# Side-chain swaps in a nanobody designed against a bacterial M67 family peptidase

Target, M67 family peptidase: MPDALWLSPAHLDAIIEHARIHKPLEACGILAGDGEGRVREVFLMDNAEHSPTLYMMDSREQFRVFDEIDREGLELVAIFHSHPHSPAVPSPRDCELAFYPDALYLIVSLMDEQPDCHAYRIVDNQVEEAEIVVTGEDELP

Starting nanobody (VHH), numbered sequentially along the chain: QVQLQESGGGLVQAGGSLRLSCAVSGITEVPNLYYWYRQAPGKQRELVAIINIFGGAKYADSAKGRFTISRDNTKNTVYLQMDNLKPEDTAVYYCNASLGDDEYWGQGTQVTVSS

Here is the predicted structure of the unmutated complex.
Amino acid sequence: MPDALWLSPAHLDAIIEHARIHKPLEACGILAGDGEGRVREVFLMDNAEHSPTLYMMDSREQFRVFDEIDREGLELVAIFHSHPHSPAVPSPRDCELAFYPDALYLIVSLMDEQPDCHAYRIVDNQVEEAEIVVTGEDELP
Amino acid sequence: QVQLQESGGGLVQAGGSLRLSCAVSGITEVPNLYYWYRQAPGKQRELVAIINIFGGAKYADSAKGRFTISRDNTKNTVYLQMDNLKPEDTAVYYCNASLGDDEYWGQGTQVTVSS
């Protein structure tokens, strides 16, 4: 299936600002939505690795966020993280730790002044790029 | 003070099964990840399996379909169920627990599979 990540400008701005605040460290979080791939909520999370080249969502926050997603009747749509000093391409480590084949992985590169965002599906270390569609909330499908 | 203790290794005939356990003590938080690695004599240590905090698992090609990693967060214990064992599975098996930006290793348990 061709994959697309649907989110609003406000969602994307929040993700980018989170990434900028944490530079030079990797930032991370979770995008939750409905069963049609639309983002409804952004969860900005702490990076337990405290690293510019690795991320790991804080374990306590993982429990809280997934419980919240379930309580709201939402689903995991994507996991995002930032690359403060490298292109928006999954690293070997990103692929190793990609446990959610049904989710997309959004990578925000801050290597250049203008953020560069790419989304991927990662299954068994195979990477396939997905489309990012930025629309207003009243235009989400 | 964090300590990892593997158990469940031993000698088994080809086609048999073993269940490895690794208990973690001295921690206040549930580990984010557990890993099982193995190292055969004269070879480099290789990854066998990884499990995340919710039980999502990934396996090396050599383990797929035969090995199952699992965890019990209430006991801070990770398991490796090994079925249909082959002589090439003979190795010392090590667990690793990832906690924040730290990793901790067990001392290893010997698995020997006779033909």

All structures and effects described here are computed predictions, not measurements.

Round 1. The starting design is the incumbent, and it receives Y35W/I50F/G56D. Binder Y35 (CDR1) hydrogen-bonds to target R93, while in CDR2, I50 rests against target E96 and F99, and G56 grazes F99. In this variant, the predicted interaction is greatly weakened, and the swaps are dropped. No reliable pose emerges. Two larger rings and a new charge may crowd the surface around target F99, but their effects cannot be separated.

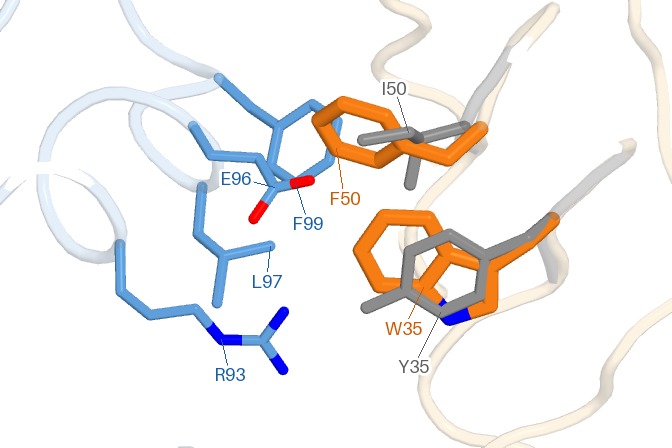
I50F and Y35W laid onto the earlier pose near target R93, E96 and F99, with old side chains gray, new ones orange and target residues blue. Here and below, any dashes link polar atoms that lie close in one sampled model; only those that persist from model to model count as bonds in the text.

Round 2. L33W replaces a CDR1 leucine that lies against target M56 and F99. The swap is predicted to be strongly affinity-reducing and is discarded. The complex can no longer be modelled with confidence. Tryptophan is hydrophobic too, so the likely problem is shape: its broad, rigid ring may not fit where leucine does.

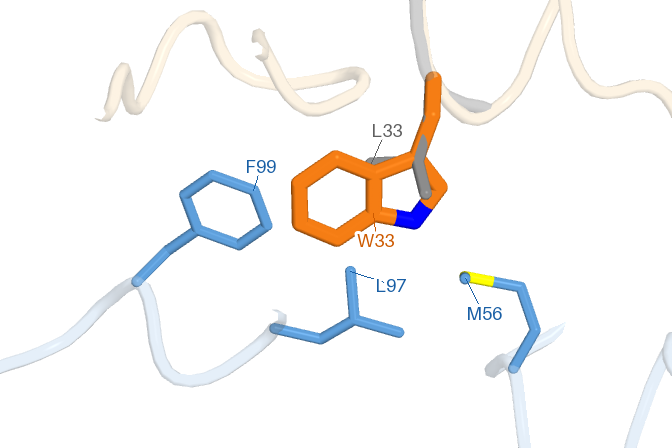
L33W laid onto the earlier pose near target M56, L97 and F99.

Round 3. N52T/I53N/S98N alters CDR2 and CDR3. Binder N52 contacts target F99 and hydrogen-bonds to Y100, binder I53 leans on the target helix at S59 and F63, and binder S98 brushes target E49. Relative to the incumbent, the set seems to strongly disfavor modelled complex formation, and it is not kept. The pose is uncertain. Threonine may be too short to preserve the hydrogen bond, and asparagine may be a poor partner for the target F63 ring.

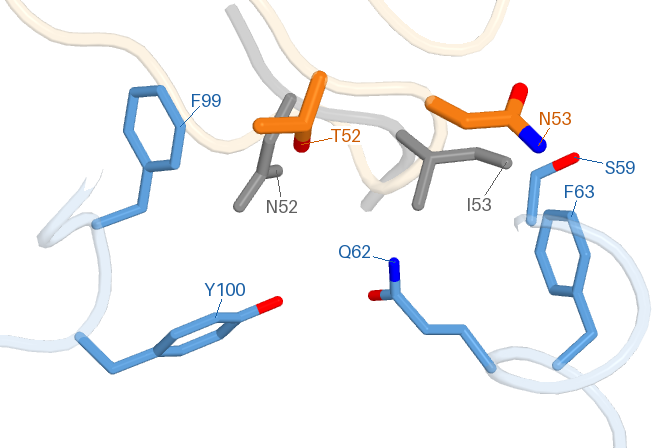
I53N and N52T near target S59, F63, F99 and Y100.

Round 4. N32R changes a CDR1 asparagine that sits against target M56. In the N32R variant, the computed interaction is much weaker, so N32 stays. There is no dependable pose to inspect, but a long, charged side chain plausibly fits badly where a compact, neutral amide meets this target loop.

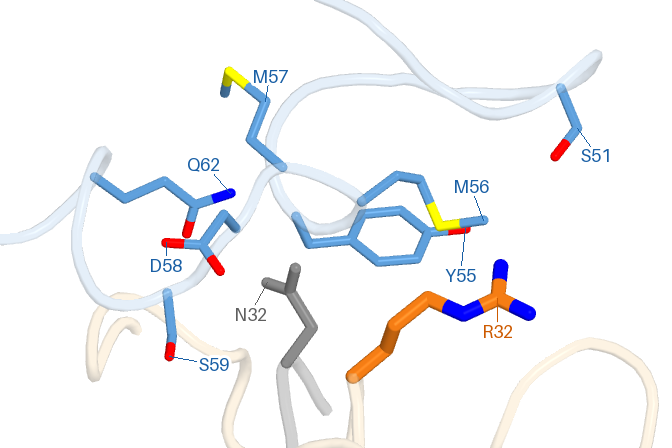
N32R near target M56, M57, D58 and S59.

Round 5. L33K/G56P/K58E changes three binder residues that border target F99. L33 also touches target M56, and G56 makes only a glancing contact. K58 (CDR2) lies along target E96 and F99 and hydrogen-bonds to the backbone of C95 and A98. The combination is predicted to be sharply affinity-reducing and is rejected. No pose is well supported. Glutamate cannot donate hydrogen bonds to backbone carbonyls and may repel target E96, although lysine on a hydrophobic patch or a rigid proline could be equally responsible.

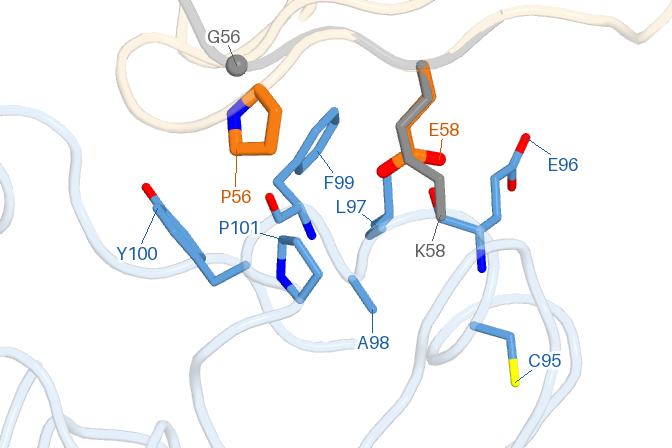
K58E and G56P laid onto the earlier pose near target C95, E96, A98 and F99.

Round 6. In I50V/F54Y/D101E, binder I50 starts out against target E96 and F99, binder F54 (CDR2) against the helical residues Q62, F63 and F66, and binder D101 (CDR3) against target E49. The set seems to heavily disfavor complex formation in the prediction, and the incumbent stands. The variant cannot be placed reliably. Though each swap is conservative, valine may leave a gap, tyrosine may bury a hydroxyl, and glutamate may bring its charge closer to target E49.

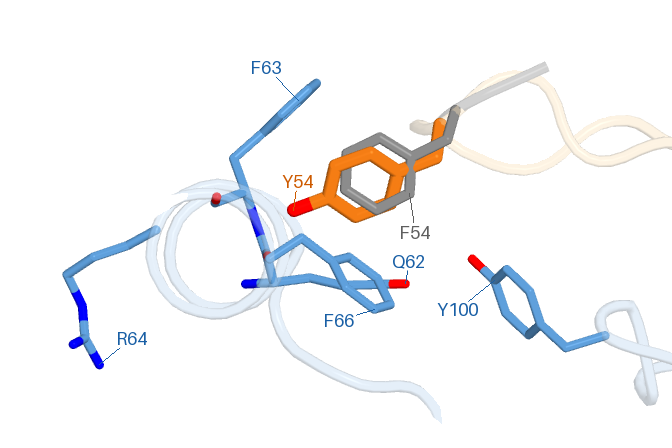
F54Y near target Q62, F63 and F66.

Round 7. N32L/F54Y/A57V changes binder N32, which touches target M56, binder F54, which covers target Q62, F63 and F66, and binder A57 (CDR2), at the fringe of target F99. The predicted interaction is greatly weakened, and none of the swaps is retained. Again the pose is unresolved. Sharing F54Y with round 6 casts suspicion on the hydroxyl, but tyrosine is never tested alone.

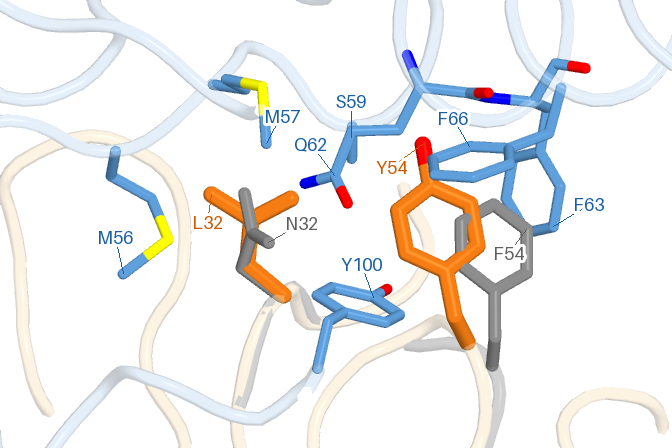
F54Y and N32L laid onto the earlier pose near target M56, Q62, F63 and F66.

Round 8. F54L/G56A/K58R falls within CDR2. Binder F54 rests on target Q62, F63 and F66, binder G56 skims target F99, and binder K58 contacts target E96 and F99 while bonding to the C95 and A98 backbone. The set is predicted to be strongly affinity-enhancing and becomes the incumbent. L54 keeps the same helix partners, A56 settles against target F99 and Y100, and R58 still lies along E96 and F99, now bonding to the backbone of C95 and E96. Binder framework residue K64 gains a salt bridge to target D124, while binder D101 stops packing against target E49 but remains near its like charge. The alanine methyl probably fills a small gap, and arginine suits backbone carbonyls, but this round cannot apportion the gain.

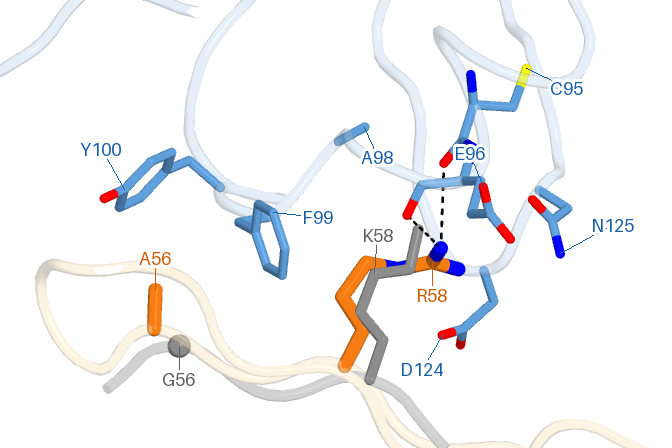
K58R and G56A near target C95, E96, F99 and Y100.

Round 9. I53V removes a methyl group from the binder residue touching target S59 and F63. Relative to the incumbent, it seems to favor modelled complex formation, and it is carried forward. V53 keeps both contacts and adds target Q62, and binder L33 now reaches target L97. A shorter but still branched hydrophobe may let the binder sit closer to the helix.

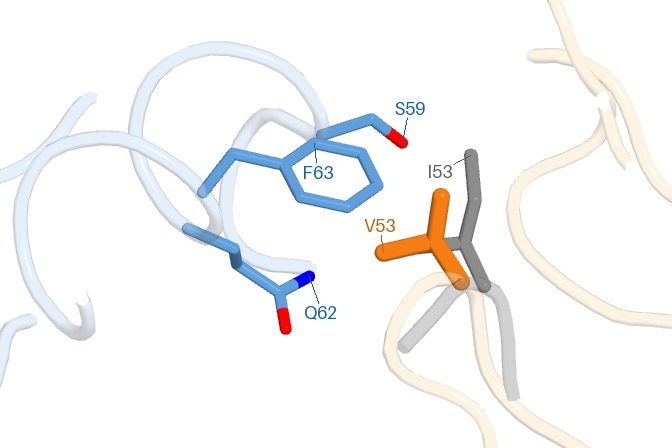
I53V near target S59, Q62 and F63.

Round 10. A56D puts an acid in place of the binder alanine lying against target F99 and Y100. In the A56D variant, the predicted interaction is much weaker, and alanine stays. D56 keeps both contacts and even hydrogen-bonds to target Y100, while binder N32 gains a bond to the target M57 backbone. However, binder L33 loses target L97 and binder L54 loses target Q62. The new bonds probably do not repay the lost packing and the cost of stripping water from a carboxylate beside aromatic rings.

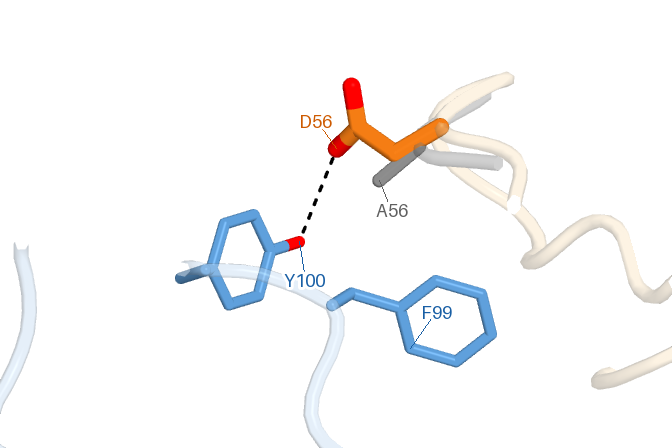
A56D near target F99 and Y100.

Round 11. I51D/L54D/A56L returns to CDR2, where binder I51 grazes target F99, L54 contacts target Q62, F63 and F66, and A56 meets target F99 and Y100. The combination is predicted to be severely affinity-reducing and is set aside. No credible pose remains. Aspartate would poorly match the target's phenylalanines, I51 may help support the binder's own loop, and leucine may overfill position 56.

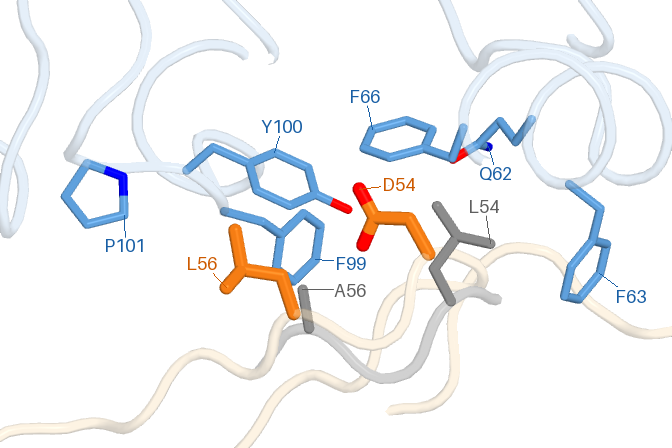
L54D and A56L laid onto the earlier pose near target F63, F66, F99 and Y100.

Round 12. V30I/P31I/G100P changes binder V30 and P31 (CDR1), which have no consistent target contact, and binder G100 (CDR3), which brushes target A48 and E49. The set seems to favor complex formation in the prediction and becomes the incumbent. P100 rests against target A48 and M56, I30 lightly touches target S59 and F63, and I31 makes no lasting contact. Proline may add nonpolar surface and stiffen CDR3, but the CDR1 swaps could also contribute.

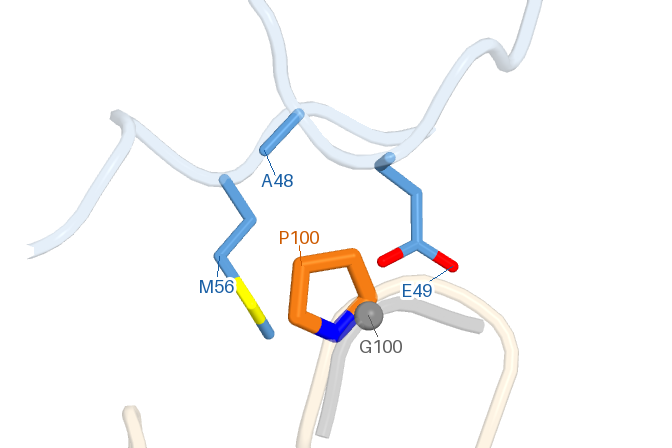
G100P near target A48, E49 and M56.

Round 13. L54F restores the original ring at the binder position facing target Q62, F63 and F66. The computed interaction is weakened, so leucine is retained. F54 touches the same residues, but binder V53 loses target S59 and Q62, and binder A56 loses target Y100. Binder I30 gains a backbone hydrogen bond to target S59 and firmer contact with F63, and binder D101 packs against target E49 again. The larger ring apparently displaces its CDR2 neighbors, which suggests that F54L contributes to the gain in round 8.

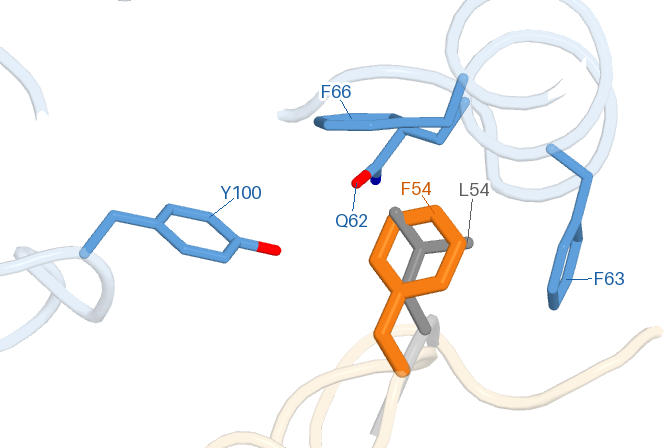
L54F near target Q62, F63, F66 and Y100.

Round 14. N52S/V53I/L54I changes consecutive binder residues. N52 touches target F99 and hydrogen-bonds to Y100, while V53 and L54 together cover target S59, Q62, F63 and F66. The set is predicted to be strongly affinity-reducing and is dropped. Its pose is too uncertain to interpret. V53I undoes the swap of round 9, serine may fall short of target Y100, and isoleucine at 54 branches nearer the backbone than leucine does.

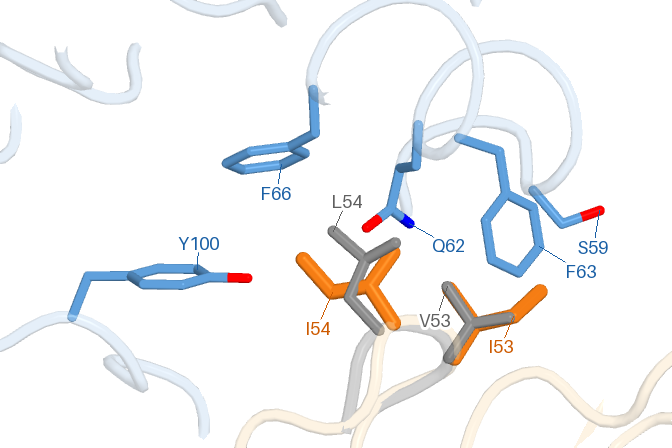
L54I and V53I near target S59, Q62, F63 and F66.

Round 15. I30V/V53A/L54R alters binder residues facing one target helix: I30 skims S59 and F63, V53 contacts S59, Q62 and F63, and L54 contacts Q62, F63 and F66. Relative to the incumbent, the set seems to strongly disfavor modelled complex formation and is not adopted. No trustworthy pose is found. Alanine may provide too little surface, and arginine would bring charge to a largely hydrophobic patch.

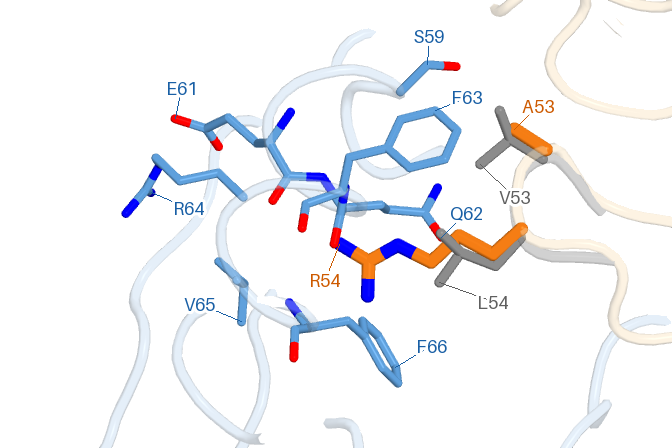
L54R and V53A laid onto the earlier pose near target Q62, F63 and F66.

Round 16. V53L/R58G/P100M spans CDR2 and CDR3. Binder V53 touches target S59, Q62 and F63, and binder P100 touches target A48 and M56. Binder R58 by now lies along target A98 and F99 and bonds to the E96 backbone. In this variant, the predicted interaction is greatly weakened, and the incumbent is unchanged. The pose is again unreliable. Glycine removes the arginine's packing and hydrogen bonding, though a bulkier residue at 53 or a looser CDR3 may also matter.

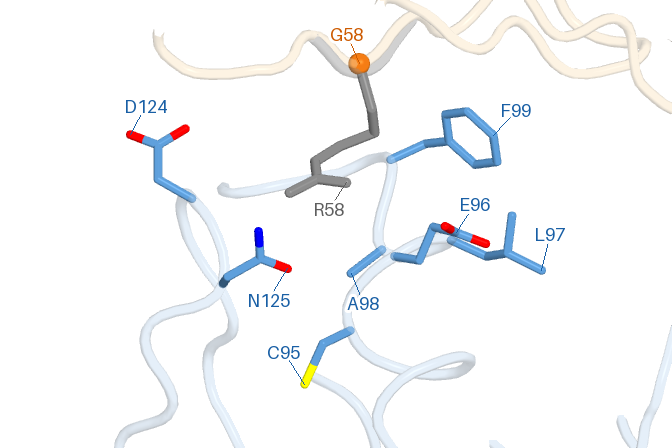
R58G laid onto the earlier pose near target E96, A98 and F99.

The best design overall is the incumbent from round 12, carrying V30I/P31I/I53V/F54L/G56A/K58R/G100P. Its interface is modelled with confidence, and it is predicted to bind far better than the starting design.

Final sequence: QVQLQESGGGLVQAGGSLRLSCAVSGITEIINLYYWYRQAPGKQRELVAIINVLGAARYADSAKGRFTISRDNTKNTVYLQMDNLKPEDTAVYYCNASLPDDEYWGQGTQVTVSS

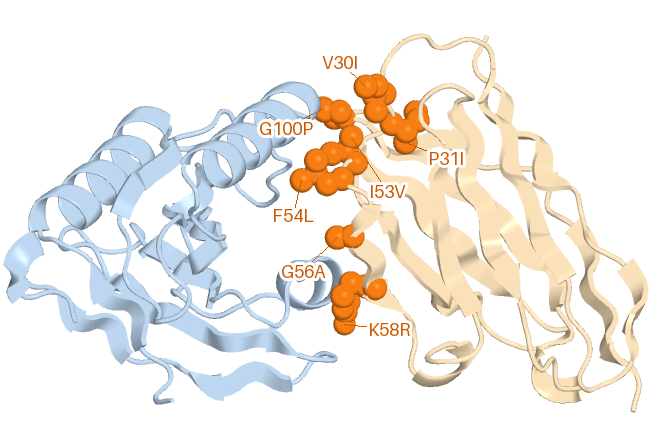
The whole final complex, with the target pale blue, the binder pale orange and side chains that differ from the start as orange spheres.

The predictions favor modestly sized hydrophobic side chains fitted around the target's aromatic rings. Binder L33, I50, N52, A56 and R58 surround target F99, with A56 also meeting Y100. On the target helix bearing F63 and F66, valine is preferred to isoleucine at binder position 53, and leucine to phenylalanine at 54. Binder P100 adds nonpolar contact with target A48 and M56, although its individual benefit is untested.

The favored design keeps polar groups where they have specific partners. The amide of binder N32 bonds to target S59 and the M57 backbone, and that of N52 to target Y100. Positively charged R58 bonds to the target E96 backbone, and K64 pairs with target D124. Binder D101 remains near the like charge of target E49.

Single swaps argue against tryptophan at binder position 33, arginine at 32 and aspartate at 56, even though that aspartate adds a hydrogen bond. Combined swaps suggest, less firmly, avoiding tyrosine or charged residues at 54, shortening N52, or removing the positive side chain at 58.